# A nanobody against a Triparma lectin

The target was a lectin from Triparma, possibly a single domain of the full protein. The site lay mostly on its strands, with adjoining loops, and the binder was a 124-residue nanobody.

Target sequence: MAFDPALIELKWENHSENDEGDFDSYRTSIITYNSKEIWRHSTSSHSNIGGAWGSEHTAVLSADKKLVLLTVVAVSGDVSTGRVTTAQDTKTINIEKLTLAN

Starting binder: EVQLVESGGGLVRAGGSLRLSCAASLRNPDLRMYAYGWFRQDPGKEREFVAAIWLMFGSKSYPDSVKGRFTISKDNARNAVYLQMNNLKPEDTAVYYCAVLARNERTGESYNYWGQGTQVTVSS

Predicted structure:
Amino acid sequence: MAFDPALIELKWENHSENDEGDFDSYRTSIITYNSKEIWRHSTSSHSNIGGAWGSEHTAVLSADKKLVLLTVVAVSGDVSTGRVTTAQDTKTINIEKLTLAN
Amino acid sequence: EVQLVESGGGLVRAGGSLRLSCAASLRNPDLRMYAYGWFRQDPGKEREFVAAIWLMFGSKSYPDSVKGRFTISKDNARNAVYLQMNNLKPEDTAVYYCAVLARNERTGESYNYWGQGTQVTVSS
């Protein structure tokens, strides 16, 4: 039962669509171990004429690659008026444990 | 607190282009900013929303009056925001302001910080 941090890879994909006033943004973070996916997280957001809602995230590996720090930001509101509500949550995910369980 | 300075305004003929810049100087590096915005105001009129860009989402927002002609962009390394204005019309004449949507502990999330403005004049 050996966890090899050199086999951990974090990558991300961003995709956005702009349809004349509607802007959709998607982000997916993926962790692989020995090229096999072991974890993913996806967020999406939507905005139009000043309004926005949904979530975004960042994922950062610890130096020993045993953990990922996941930060999710949710937003709802209207940037044209500046009336927005935000919420942020940060979680630590044990990548070593996920790797060993698979 | 953040200090904002706009530049790039001036006189241009209808159909021309200008690029506005806004430099943000953060006195509190822990200030959480959510969006940059551009607004404009004619004398005696209410301030009008022109463009915004969400800092985390990257989403951009424009009213119909400028959509397709104006583009907002940002440079996170420089804490700067830009407004590219193309196909300018006389009705675009105004003082243009940049603003930062940020949390203030007393007022919450709002455009709490504003620049001094830069004049854009479009002649026919």

All structures and binding outcomes here were computed, and none was measured. Numbering runs sequentially along each chain, without an antibody scheme. Each step mutated the incumbent, the best binder so far, and was compared with it.

## CDR3 and CDR2 at the target's loops

Step 1 changed tyrosine 111 to glutamate, and the predicted grip on the target tightened. In CDR3, Tyr111 had rested against target Val79, Thr81 and Gly82 and hydrogen-bonded to the Val79 backbone. Glu111 made only a backbone-to-backbone hydrogen bond with Gly82, while binder Phe39 gained target Val79 and Ser80. Removing the ring may have let the binder settle differently. The mutation was kept.

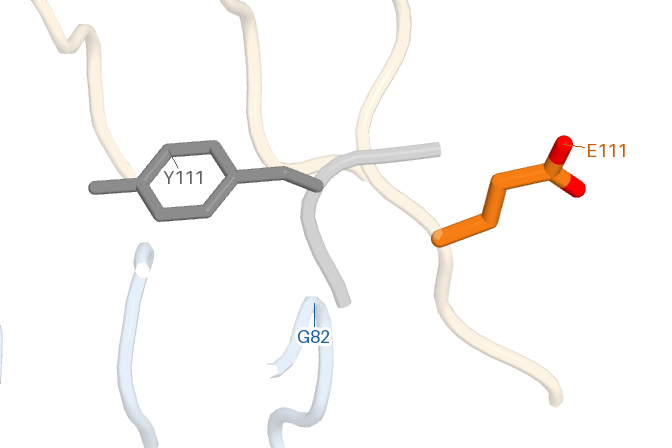
Tyrosine 111 to glutamate near target Gly82, with the old binder laid onto the new pose, the old side chain gray, the new one orange and the target blue. Here and below, any dashes link polar atoms that lie close in one sampled model; the text counts only contacts that most of the models share.

Step 2 combined serine 61 to aspartate with arginine 103 to lysine, and the complex was predicted to bind about as tightly as the incumbent. In CDR2, Asp61 traded a hydrogen bond to the target's Gly50 backbone for one to Ser47, and packed against Ser47 and Asn48. In CDR3, Lys103 preserved arginine's contacts with target Val84 and Thr86. Neither mutation was kept.

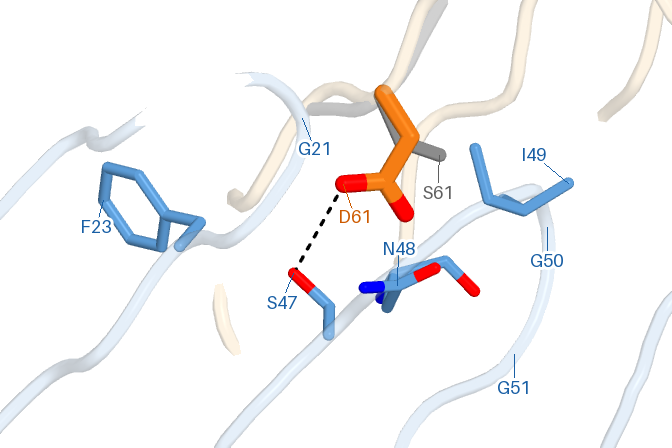
Serine 61 to aspartate near target Ser47, Asn48 and Gly50.

## CDR2 across the strands

Step 3 changed methionine 56 to arginine, and according to the prediction the variant bound worse than the incumbent. Met56 had lain against target Glu56, Val73 and Val75. The variant could not be placed reliably, but a charged group plausibly suited the valines poorly, even with a glutamate nearby.

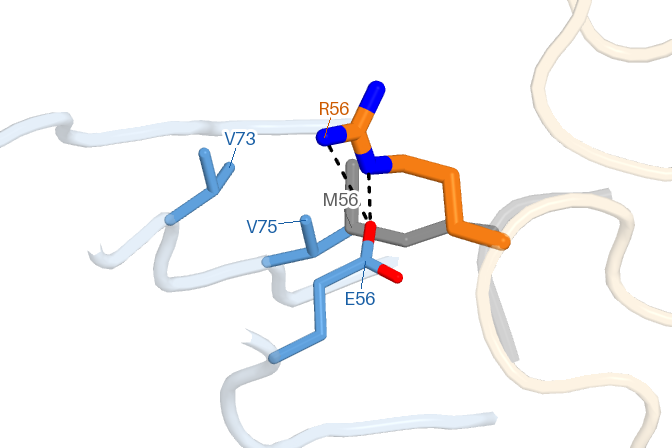
Methionine 56 to arginine near target Glu56, Val73 and Val75.

When step 4 changed serine 61 to threonine, predicted binding went up. The hydrogen bond moved from the target's Gly50 backbone to that of Ile49, and Thr61 packed against Ser47 and Asn48. Threonine's extra methyl group probably improved the fit while preserving a hydroxyl. This variant became the incumbent.

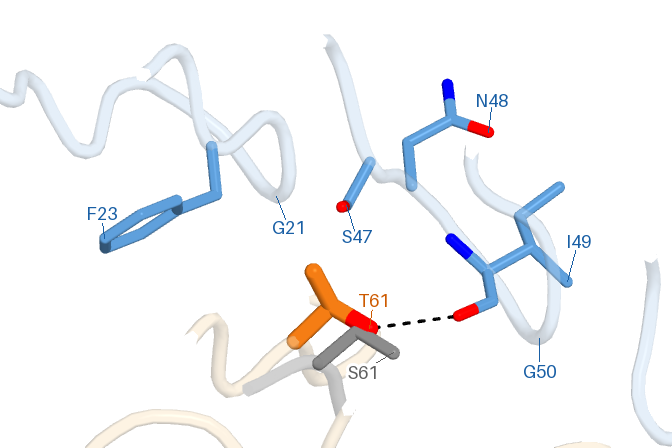
Serine 61 to threonine near target Ser47, Asn48, Ile49 and Gly50.

Following serine 59 to asparagine and threonine 61 to serine in step 5, the complex showed impaired predicted binding. Asn59 retained serine's contact with target Phe23 and hydrogen bond to Ser47. Ser61 lost its packing against target Ser47 and bonded to the Gly50 backbone again. Undoing the previous gain was a plausible cause, though the pairing left that uncertain.

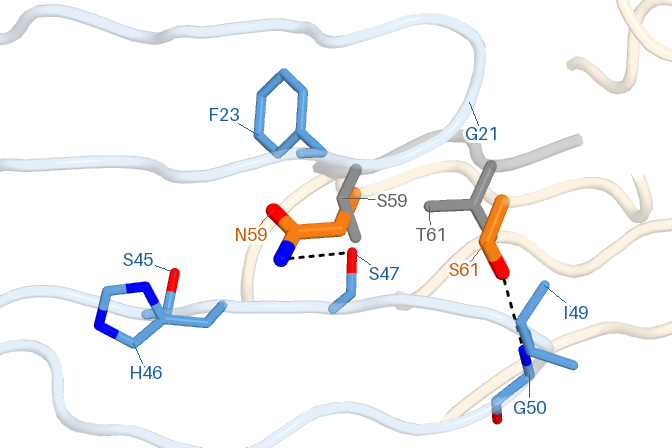
Serine 59 to asparagine and threonine 61 to serine near target Phe23, Ser47, Ile49 and Gly50.

Step 6 changed phenylalanine 57 to leucine, and the modelled grip loosened sharply. Phe57 had covered target Ser45, Val75 and the stretch from Ala52 to Glu56. No dependable pose emerged for the variant. Glycine and other small residues leave a strand's surface exposed, which probably suited a flat ring better than branched leucine.

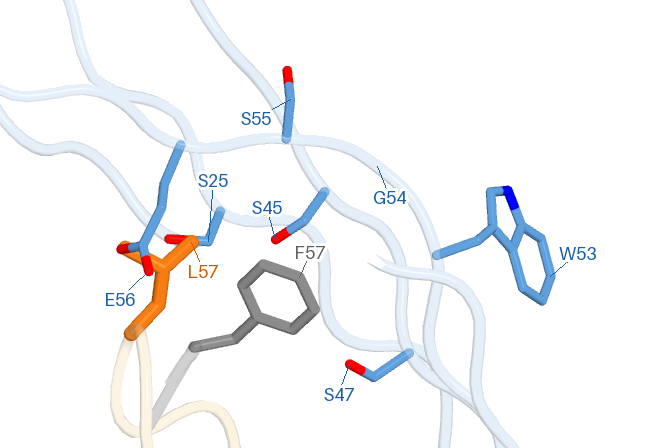
Phenylalanine 57 to leucine near target Ser45, Trp53, Gly54, Ser55 and Glu56.

Step 7 paired phenylalanine 57 to tyrosine with glutamate 111 to aspartate, and the complex was predicted to bind far less tightly than the incumbent. Its pose was too uncertain to show what became of the ring's packing or the backbone bond to target Gly82. Burying a hydroxyl may have been costly, but the shorter acid could also have contributed.

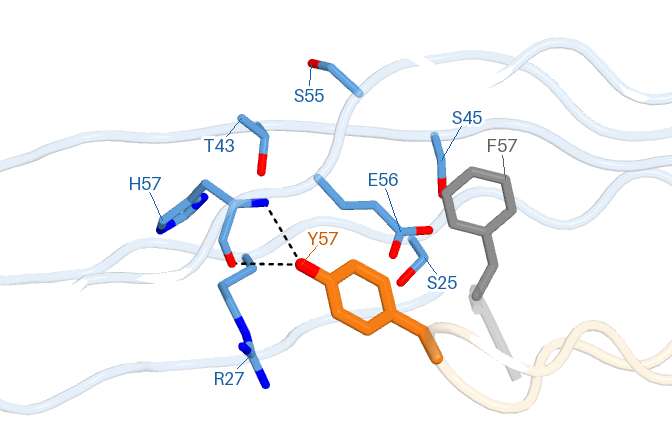
Phenylalanine 57 to tyrosine near target Ser25, Ser45, Ser55 and Glu56.

## Around the three CDRs

Step 8 changed arginine 32 to lysine, and according to the prediction the variant bound better than the incumbent. Neither residue at this CDR1 position touched the target consistently, so the contacts did not explain the gain. Lys32 was carried forward.

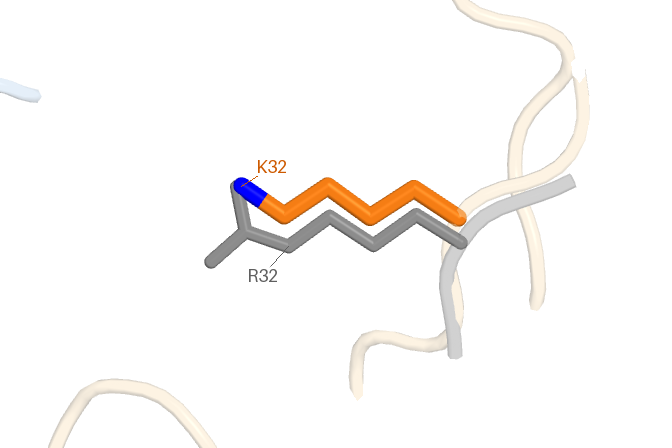
Arginine 32 to lysine, with no target residue close enough to draw.

When step 9 changed glycine 58 to arginine and asparagine 112 to arginine, predicted binding went up. Gly58 had made no lasting contact, whereas Arg58 formed a salt bridge with target Glu56 and a hydrogen bond to Ser25, despite the like charge of nearby Arg27. In CDR3, Arg112 repeated asparagine's hydrogen bonds to the target's Val79 and Ser80 backbone and its packing against Gly82. Both were kept, although this step could not divide the credit.

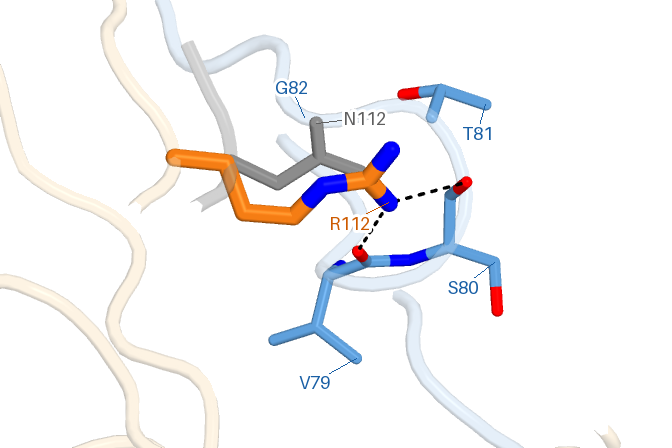
Asparagine 112 to arginine near target Val79, Ser80, Thr81 and Gly82.

Following tyrosine 34 to phenylalanine and serine 59 to threonine in step 10, the complex showed weaker predicted binding. In CDR1, Phe34 still met target Val75, Val84 and Thr86. Thr59 held the hydrogen bond to target Ser47 but lost Phe23. Either that loss or the missing tyrosine hydroxyl could have mattered.

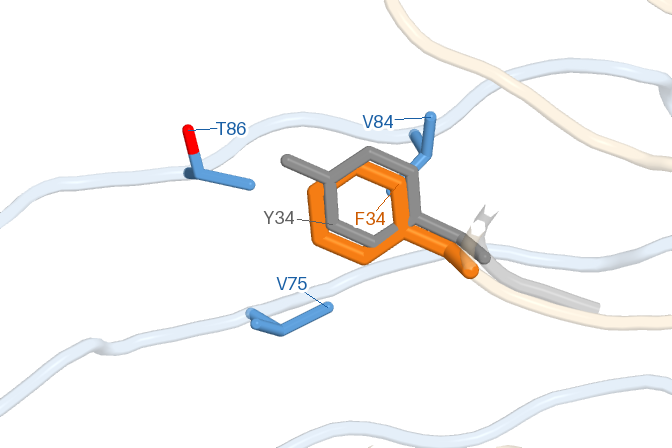
Tyrosine 34 to phenylalanine near target Val75, Val84 and Thr86.

Step 11 changed serine 59 to histidine, and the predicted grip loosened. His59 kept target Phe23 and Ser47, reached His46, and added hydrogen bonds to Ser25 and Ser45. However, binder Phe57 and Arg58 both lost their hydrogen bonds to target Ser25. The larger side chain seemed to make its contacts at its neighbors' expense.

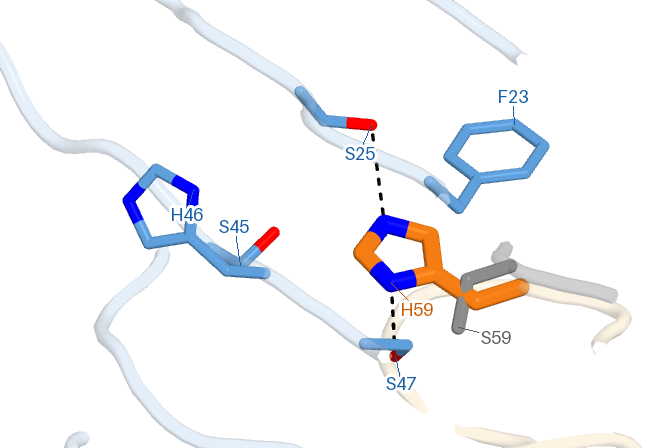
Serine 59 to histidine near target Phe23, Ser25, Ser45, His46 and Ser47.

Step 12 combined phenylalanine 57 to threonine with leucine 101 to lysine, and the complex was expected to bind far less tightly than the incumbent. The variant had no trustworthy pose. It removed the ring from the strands and put a charge in CDR3 where Leu101 had nestled against target Val79, Gly82, Arg83 and Val84. Either loss of hydrophobic packing might have sufficed.

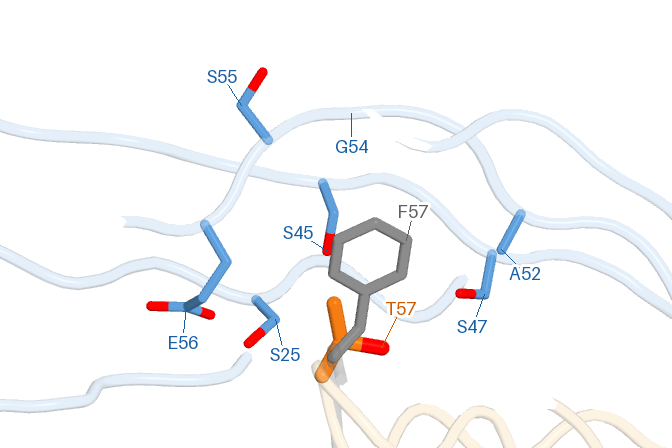
Phenylalanine 57 to threonine near target Ser45, Ala52, Gly54 and Ser55, with the variant laid onto the earlier design's pose.

Step 13 changed tyrosine 36 to valine, and according to the prediction the variant bound much like the incumbent. Both CDR1 side chains only grazed target Val79, so the ring probably contributed little there. Tyr36 stayed.

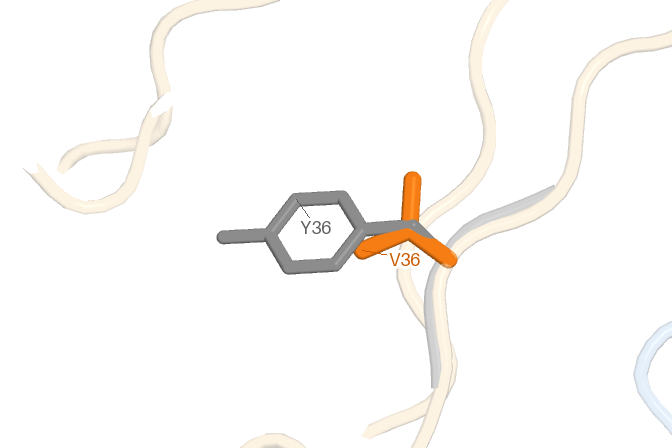
Tyrosine 36 to valine, with no target residue near enough to be shown.

## CDR2 and the CDR3 flank

When step 14 changed methionine 56 to histidine, predicted binding went down. His56 hydrogen-bonded to target Glu56 and still touched Val75, but lost Val73, while binder Arg58 lost its bond to target Ser25. Together with the arginine result, this suggested that the position favored a flexible, nonpolar side chain.

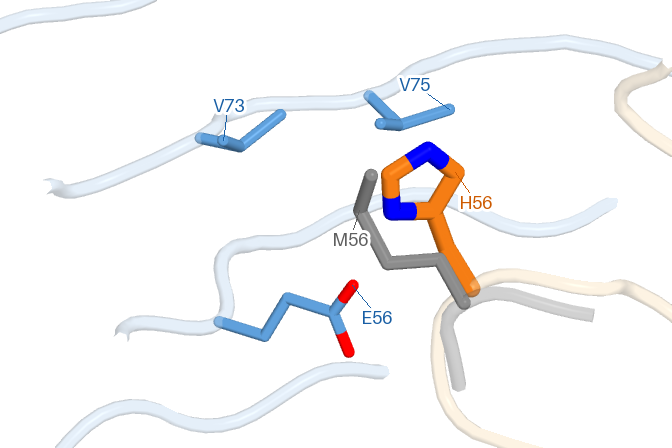
Methionine 56 to histidine near target Glu56, Val73 and Val75.

Following threonine 61 to serine and arginine 112 to threonine in step 15, the complex showed greatly impaired predicted binding. Ser61 retained only target Asn48, losing Ser47 and Ile49. Thr112 bonded to the target backbone at Val79 and Gly82 instead of Val79 and Ser80, and binder Trp54 lost its bond to the target's Gly50 backbone. Contacts at both loops were disturbed, so neither mutation could be blamed alone.

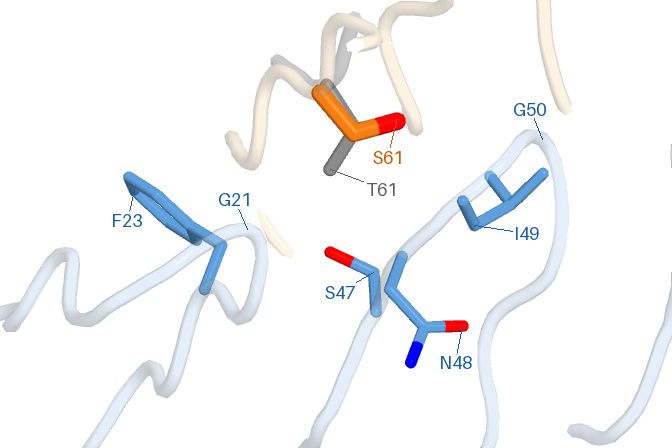
Threonine 61 to serine near target Ser47, Asn48, Ile49 and Gly50.

Step 16 changed serine 110 to isoleucine, and the modelled grip neither tightened nor loosened appreciably. In CDR3, Ser110 had touched target Arg83 and hydrogen-bonded to the Val84 backbone, whereas Ile110 simply packed against Val84. Hydrophobic contact apparently offset the lost bond, and Ser110 was retained.

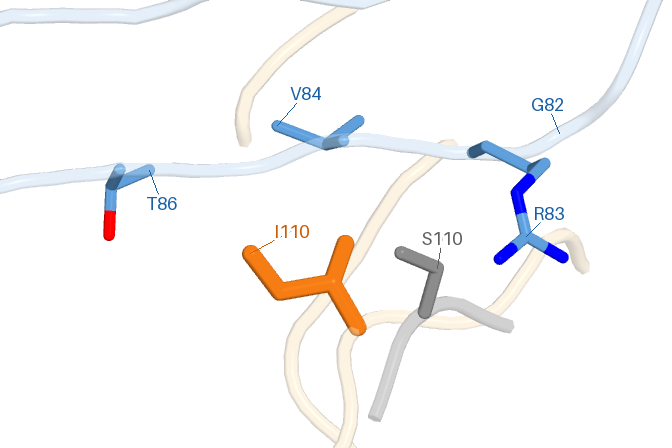
Serine 110 to isoleucine near target Arg83 and Val84.

Step 17 changed threonine 61 to arginine, and the complex was predicted to bind far less tightly than the incumbent. Arg61 left target Ile49 and reached Gly21, Asp22 and Phe23, forming new backbone hydrogen bonds. Meanwhile, binder Arg58 lost its salt bridge and Phe57 its backbone bond to target Ser25. The long side chain probably displaced CDR2.

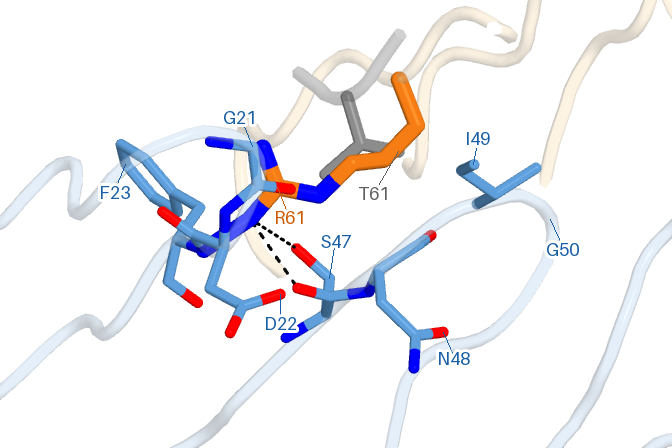
Threonine 61 to arginine near target Gly21, Asp22, Phe23, Ser47 and Asn48.

Step 18 changed threonine 61 to serine alone, and according to the prediction the variant bound worse than the incumbent. Ser61 kept target Asn48, lost Ser47 and Ile49, and bonded to the Gly50 backbone. This supported a role for threonine's methyl group. The drop was smaller than in step 15, suggesting that Thr112 had added to that loss.

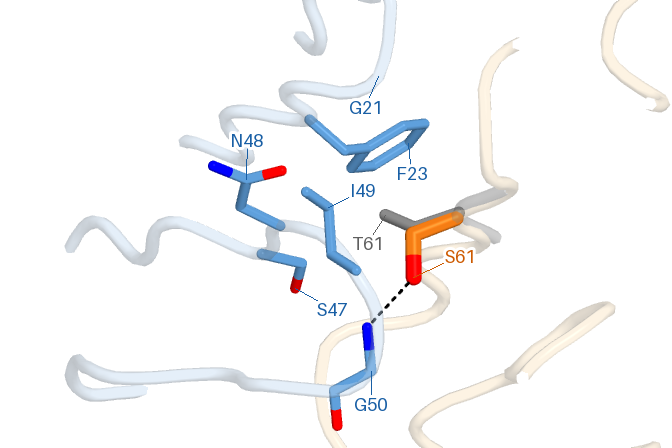
Threonine 61 to serine near target Ser47, Asn48, Ile49 and Gly50.

When step 19 changed arginine 112 to asparagine, predicted binding stayed about the same. Asn112 made the same bonds to the target's Val79 and Ser80 backbone and the same contact with Gly82. This reversal left Arg58 as the likely source of the gain in step 9. The incumbent kept Arg112.

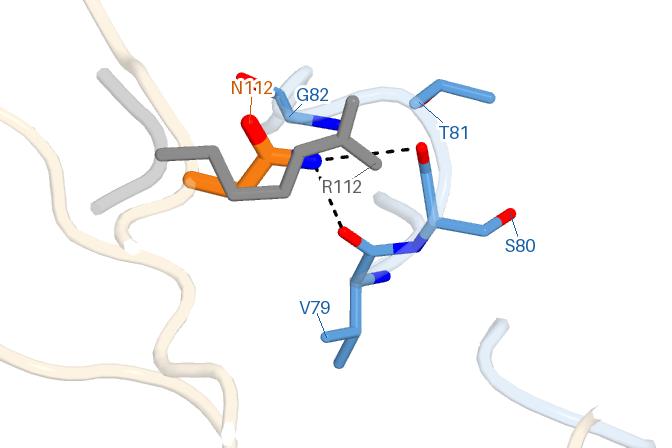
Arginine 112 to asparagine near target Val79, Ser80 and Gly82.

## The interface as a whole

The best design came from step 9 and carried Lys32, Arg58, Thr61, Glu111 and Arg112. It had a confidently modelled interface and was predicted to bind far better than the starting nanobody.

Final binder: EVQLVESGGGLVRAGGSLRLSCAASLRNPDLKMYAYGWFRQDPGKEREFVAAIWLMFRSKTYPDSVKGRFTISKDNARNAVYLQMNNLKPEDTAVYYCAVLARNERTGESERYWGQGTQVTVSS

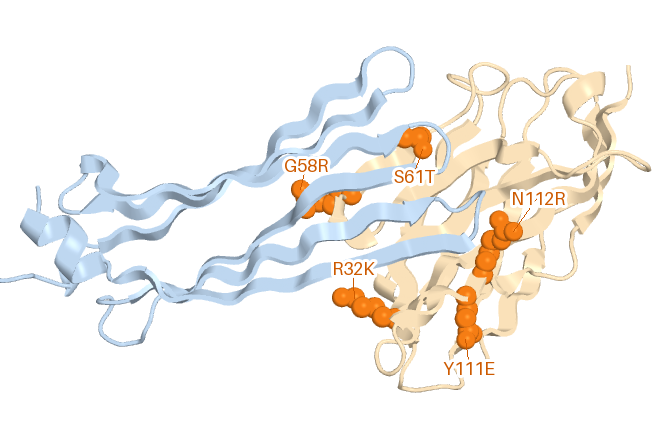
The final complex, with the target pale blue, the binder pale orange and the side chains that differ from the start as orange spheres.

The predictions favored a CDR2 with phenylalanine at 57 over the target's Ala52 to Ser55, nonpolar methionine at 56 against its Val73 and Val75, and arginine at 58 beside its Glu56. They favored small hydroxyl-bearing residues near target Ser47: serine at 59 and threonine at 61. Binder Tyr34, Phe39, Phe49, Trp54 and Leu101 covered the target's Val75, Val79 and Val84 between them, although none was tested alone.

In CDR3, the predictions preferred glutamate to tyrosine at 111, and accepted arginine or asparagine at 112 for bonding to the target's loop backbone. Positions 36 and 110 tolerated the substitutions tried, and lysine was preferred at 32 for no visible reason. They argued against replacing Phe57, putting polar or charged residues at 56, and adding large side chains at 59 or 61, even when these made new hydrogen bonds.